The starting design is a helical minibinder of 93 residues, modelled against a type III secretion protein from Burkholderia.

Target sequence: MNLFATLMAGKPSKFEAALDRSGGLDALIRQLKDAEAAMRKQWEHRPDSQDRASVLRYAEAISCARVELERLKASE

Starting binder sequence: MSREEEFEALLRKKAGFPGTLAIVRLLAREAARVGVEPRLRRLQAIRKLADENPGVRAEGDPEVPEALENVLDHLIITYEAAEERRERRRRGQ

Folding the sequences together gives this model.
Amino acid sequence: MNLFATLMAGKPSKFEAALDRSGGLDALIRQLKDAEAAMRKQWEHRPDSQDRASVLRYAEAISCARVELERLKASE
Amino acid sequence: MSREEEFEALLRKKAGFPGTLAIVRLLAREAARVGVEPRLRRLQAIRKLADENPGVRAEGDPEVPEALENVLDHLIITYEAAEERRERRRRGQ
Repeated sequence: MNLFATLMAGKPSKFEAALDRSGGLDALIRQLKDAEAAMRKQWEHRPDSQDRASVLRYAEAISCARVELERLKASE
Repeated sequence: MSREEEFEALLRKKAGFPGTLAIVRLLAREAARVGVEPRLRRLQAIRKLADENPGVRAEGDPEVPEALENVLDHLIITYEAAEERRERRRRGQ
């Protein structure tokens, strides 16, 4: 995948729009925390779903992104 | 085009989105200060897994996968540029 081309082509994402509002980084971190919690709950409550492993991996991806943003916030 | 050149072009594109620009610049500064290669490798692996698991989109807010991928993409391109700069400096000394 060409990440540069993807980022250069589009309209502002939900992520970018959140960063332009007051409290932007805090709001984005909260959105990621909420999304992470929702996916872990889905993983817990649907043990027989075909996509269960994918749901957990997505929650782990959200956690990684959130941690990097929290590191940035702490270094401000 | 090098990763550093792509990153600089991204910064120029984002001049119209001052919140995004500010965060990306802070990410780049911190990545240059502390080095991020193991974290970059982890982010790249996670981004690849997200690409390979497209089926998680339906149950909640459909914008969550889009927002996550956008966040990961900004982190990755920023960290790649920083690590390219570190590697160049190691070779040039």

Binder helix 5 lies along a largely hydrophobic surface that includes target F15, L28, Y58 and A65, while helix 3 follows the target helix from Y58 to R71. Binder helix 2 meets target L19, L25 and L72, helix 4 reaches target M39 and R46, and helix 1 rests against the target's N-terminal segment. All structures and binding effects here are computed, not measured, and may be mistaken. Each variant is built on and compared with the reference, the best design so far. Residues belong to the binder unless marked as the target's.

Once F17D+E59S is introduced, the binder is predicted to hold the target far more loosely. In the reference, F17 rests on target P12 and E59 forms a salt bridge with target R46. The variant has no reliable pose, so the loss could reflect the missing ring, the missing charge pair or both.

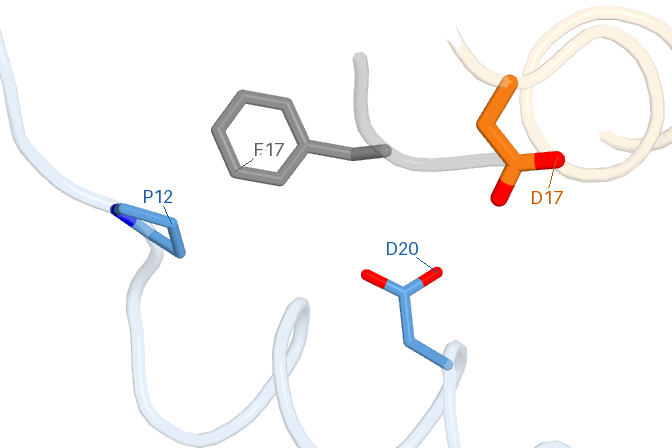
F17D overlaid on the reference pose near target P12 and D20, with the old side chain gray, the new one orange and target residues blue. Here and below, any dashes link polar atoms that lie close in one sampled model; the description keeps to bonds found in a majority of the models.

Variant K13M+D73G shows essentially no change in computed affinity, and is not kept. M13 still lies against target M8 but lacks the lysine's hydrogen bond to its backbone. G73 only grazes target L3 and L7, where the aspartate packed. R47 gains contact with target L3 as I77 loses target L7, so small effects may cancel.

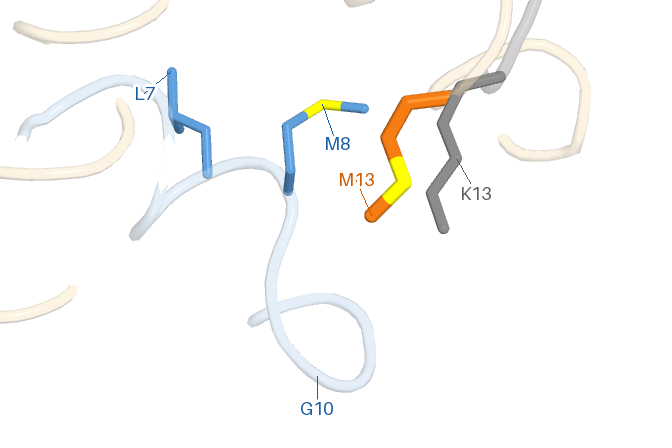
K13M beside target L7, M8 and G10.

Given R42I+N70F, binding is expected to be greatly diminished. R42 contacts target C64 in the reference, and N70 hydrogen-bonds to target S13 while touching target F15. A phenyl ring cannot make that bond and needs more room, but the variant cannot be placed with confidence and neither substitution is isolated.

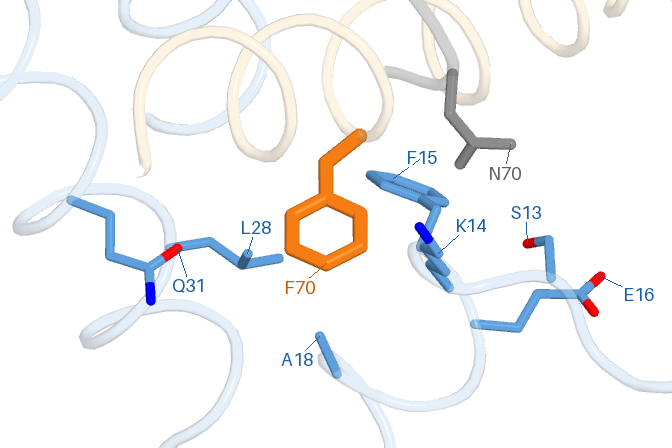
N70F among target S13, K14, F15 and E16.

With Y79R, the binder is predicted to bind much less avidly. Y79 donates a hydrogen bond to target E68. Arginine could in principle pair with that carboxylate, yet no dependable pose emerges, which suggests that the rigid ring and the placement of its hydroxyl matter more than opposite charge.

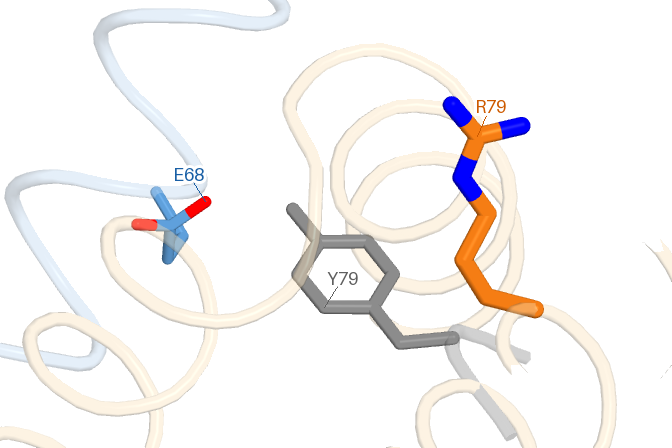
Y79R overlaid on the reference pose beside target E68.

The binder is next changed by T20K, and the predicted result is impaired binding. The compact threonine sits against target E16. The lysine variant finds no settled pose despite the acidic neighbor, perhaps because a long side chain fits poorly in this arrangement.

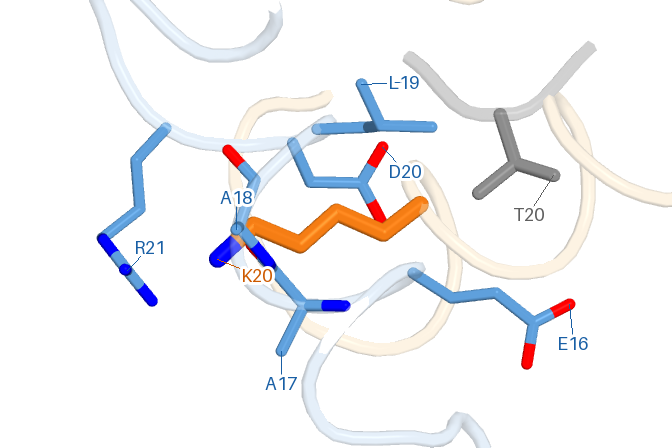
T20K overlaid on the reference pose near target E16, L19 and D20.

If E59D is engineered into the binder, the target is expected to find it about as tight a partner. The shorter acid keeps the salt bridge with target R46 and adds a backbone hydrogen bond to target Q42. Side-chain length appears to matter little here, and the starting design remains the reference.

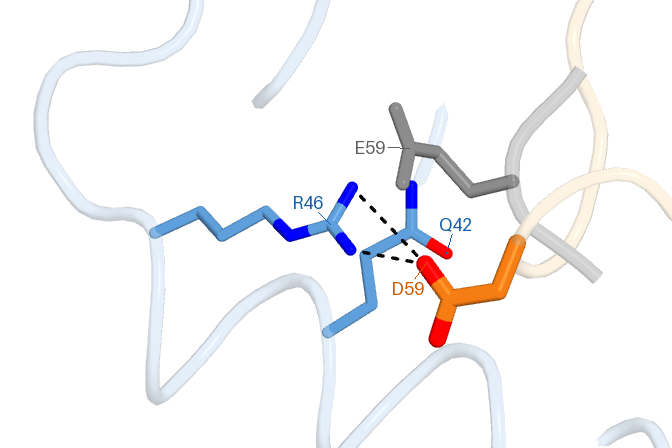
E59D with target Q42 and R46.

Once R39D is made, the modelled binder grips the target far more loosely. R39 lies against target E68 and R71, pairing with the glutamate despite the nearby positive charge. Aspartate yields no trustworthy pose. It probably lacks the reach for these contacts and may also repel target E68.

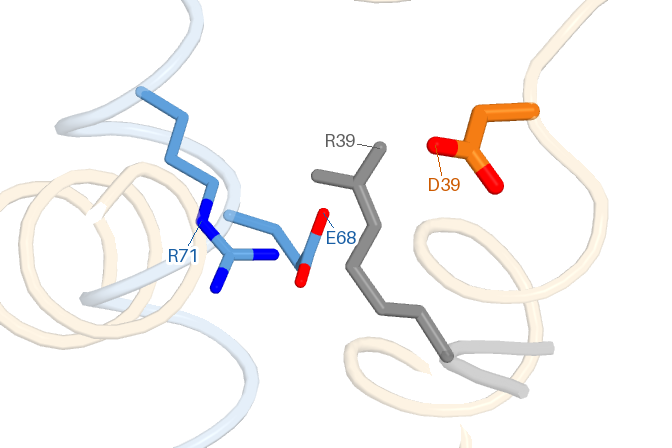
R39D overlaid on the reference pose near target E68 and R71.

Variant L26M shows a gain in predicted affinity and becomes the reference. Methionine keeps the leucine's contact with target L72 and also reaches target E76. Its longer, flexible chain plausibly covers more of the target's C-terminal end.

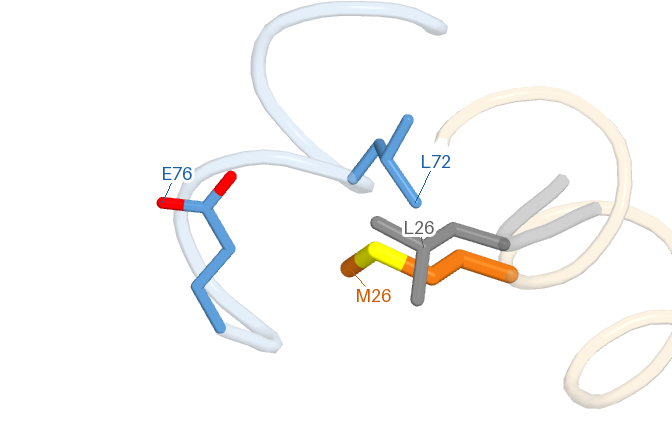
L26M beside target L72 and E76.

Given R42Y, the expectation is sharply diminished binding. Tyrosine touches target C64 as arginine does, and E66 gains a contact with target K14. These contacts do not explain the loss.

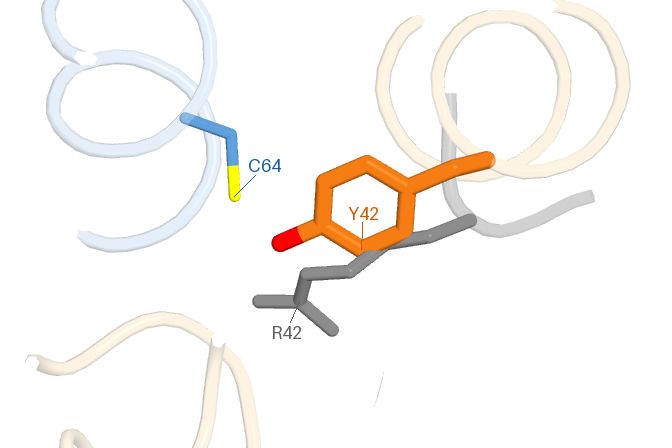
R42Y next to target C64.

With V64N, the binder may well bind less avidly, according to the prediction. Valine packs against target A35, whereas asparagine only brushes target K14, F15 and Q31. A polar amide seems a poor replacement at this nonpolar contact, even though R57 now meets target Y58.

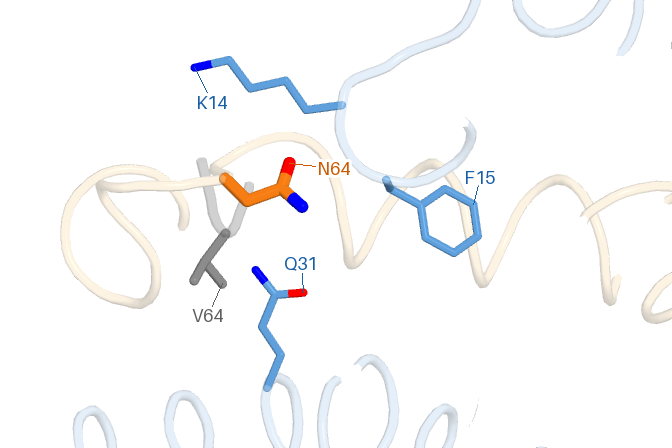
V64N near target K14, F15 and Q31, with the old binder overlaid on the new pose.

The binder is then changed by I46A, and the predicted result is enhanced binding. Alanine touches target A61 and C64 just as isoleucine does, while R39 loses its salt bridge with target E68 and R42 leaves target C64. A smaller side chain may let the helices sit together more easily, although the contacts alone do not account for the gain. I46A is carried forward with L26M.

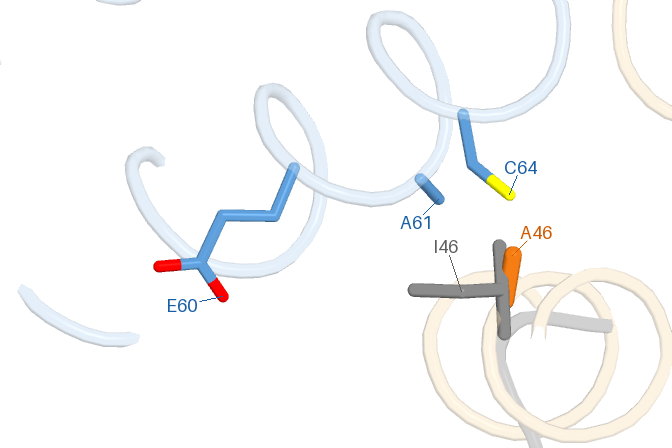
I46A facing target E60, A61 and C64.

If V71E is built into this reference, the target is expected to find it a far looser partner. V71 nestles against target L28 and L69, and the variant has no credible pose. The likely cost is burying a carboxylate between leucines.

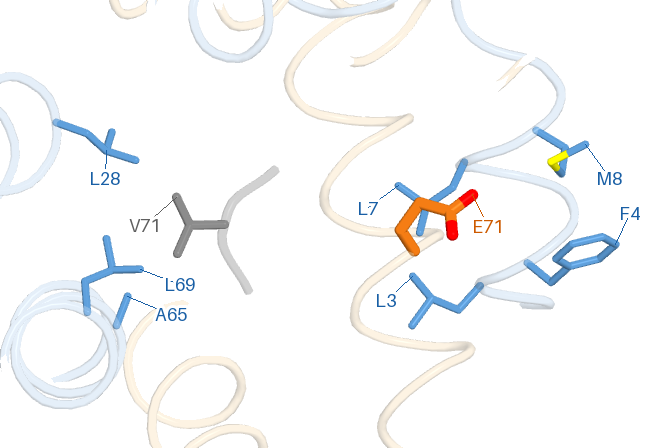
V71E overlaid on the reference pose, with target residues including L28, A65 and L69.

Once R39A+E59Q is introduced, predicted binding is much looser, and the pose is uncertain. In the current reference, R39 still packs against target E68 and R71, while E59 sits near the like charge of target D51. Glutamine should ease that repulsion, so losing the arginine is the likelier cause, in line with R39D, though the pair does not isolate it.

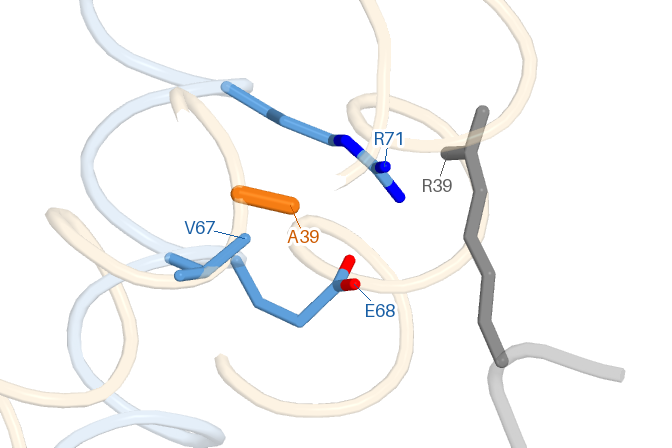
R39A overlaid on the reference pose near target V67, E68 and R71.

Variant T20K+L27A gives a gain in computed affinity and becomes the reference. K20 gives up the threonine's packing and hydrogen bond with target E16 and finds no stable partner, while A27 retains little of the leucine's contact with target L72. The binder shifts: M26 reaches target L25, E30 meets target L72, and R39 regains its salt bridge with target E68. E6, A9 and L10 lose their contacts with target F4 and L7. Because T20K alone is unfavorable in the starting design, the smaller residue at 27 may be what permits the shift, but the background also differs.

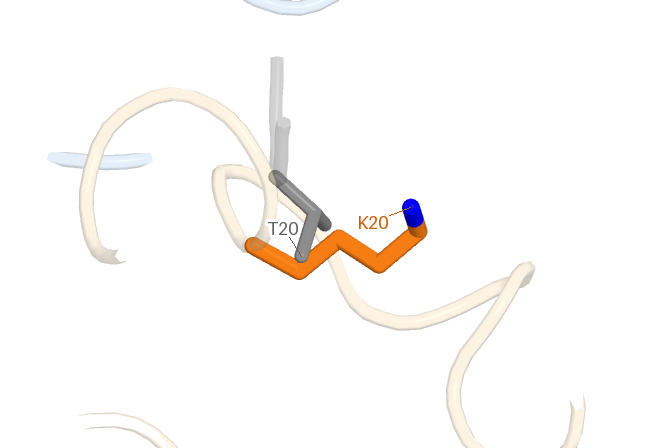
T20K, with the old binder overlaid on the new pose.

Given K20T+G60V+H74M, binding is expected to improve, and all three substitutions are kept. None of the replaced residues holds a steady target contact in the reference. V60 now packs against target M39 and M74 against target F15, while the restored T20 lightly touches the surface around target E16. K14 pairs with target E16, the G19 backbone bonds to target D20 and E63 packs against target K14, although E59 loses its salt bridge with target R46. Added hydrophobic contact is a plausible cause, but no single substitution can be credited.

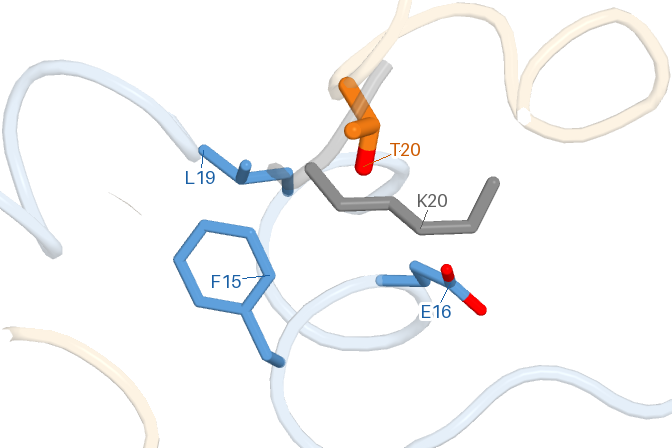
K20T beside target F15, E16 and L19.

With E63Y+V64S, the binder is predicted to bind far less avidly. E63 forms a salt bridge with target K14, which tyrosine cannot replace, and V64 gives target A35 a nonpolar neighbor. No reliable pose is available to separate the effects, though V64N also suggests that polarity at 64 is unwelcome.

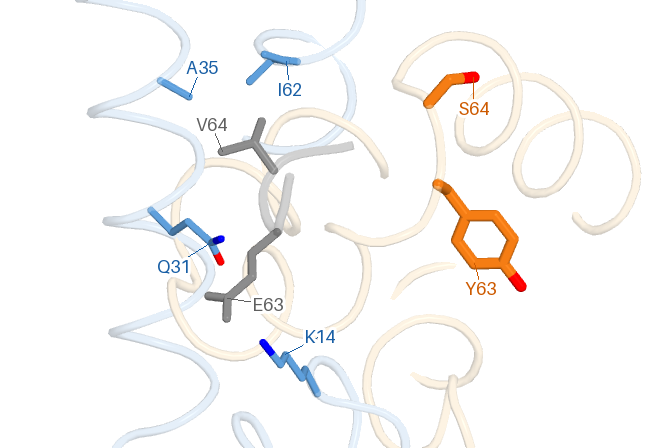
E63Y+V64S overlaid on the reference pose near target K14, Q31, A35 and I62.

The binder is changed by A50G+L68F, and what follows in the prediction is impaired binding. F68 meets the same target residues as leucine, Y58, A61 and I62, while G50 loses the alanine's faint contact with target A61. Helix 1 returns to target F4, and L43 leaves target C64. The larger ring may disturb the fit, or glycine may destabilize helix 3. The reference is unchanged.

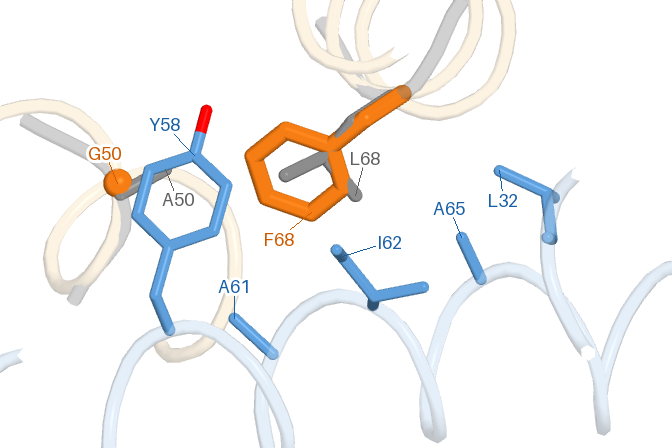
A50G+L68F with target L32, Y58, A61, I62 and A65.

The best design overall carries L26M+L27A+I46A+G60V+H74M. Its modelled interface is confident, and its predicted binding is far better than that of the starting design.

Final binder sequence: MSREEEFEALLRKKAGFPGTLAIVRMAAREAARVGVEPRLRRLQAARKLADENPGVRAEVDPEVPEALENVLDMLIITYEAAEERRERRRRGQ

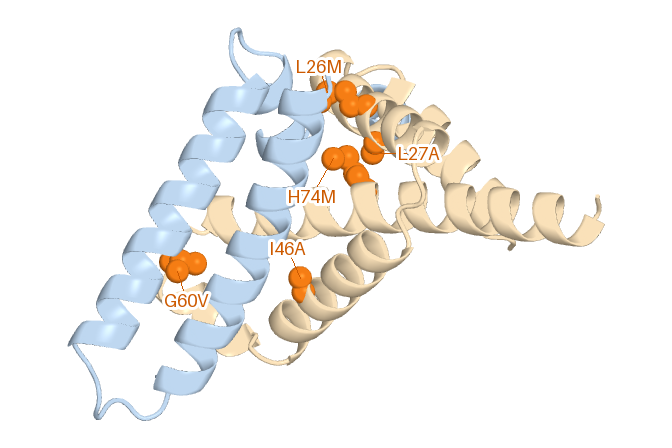
The final complex, with the target pale blue, the binder pale orange and side chains that differ from the start as orange spheres.

The predictions favor a binder that presents a row of aliphatic side chains along helix 5: V64 on target A35, L68 on target Y58, A61 and I62, and V71 on target F15, L28 and L69. V60 and M74, favored as part of one combined change, extend this surface to target M39 and add contact with target F15. Alanine suits position 46 opposite target A61 and C64. Methionine at 26 spans target L25, L72 and E76, with alanine beside it at 27.

Around this core, the favored design places R39 and Y79 on target E68, E63 on target K14 and binder K14 on target E16, while position 59 accepts either acid in the starting design. The predictions argue against polar or charged residues at 64 and 71, short side chains at 39, and replacing R42 or Y79. Every variant that introduces an aromatic ring also fares worse, although only R42Y tests one alone.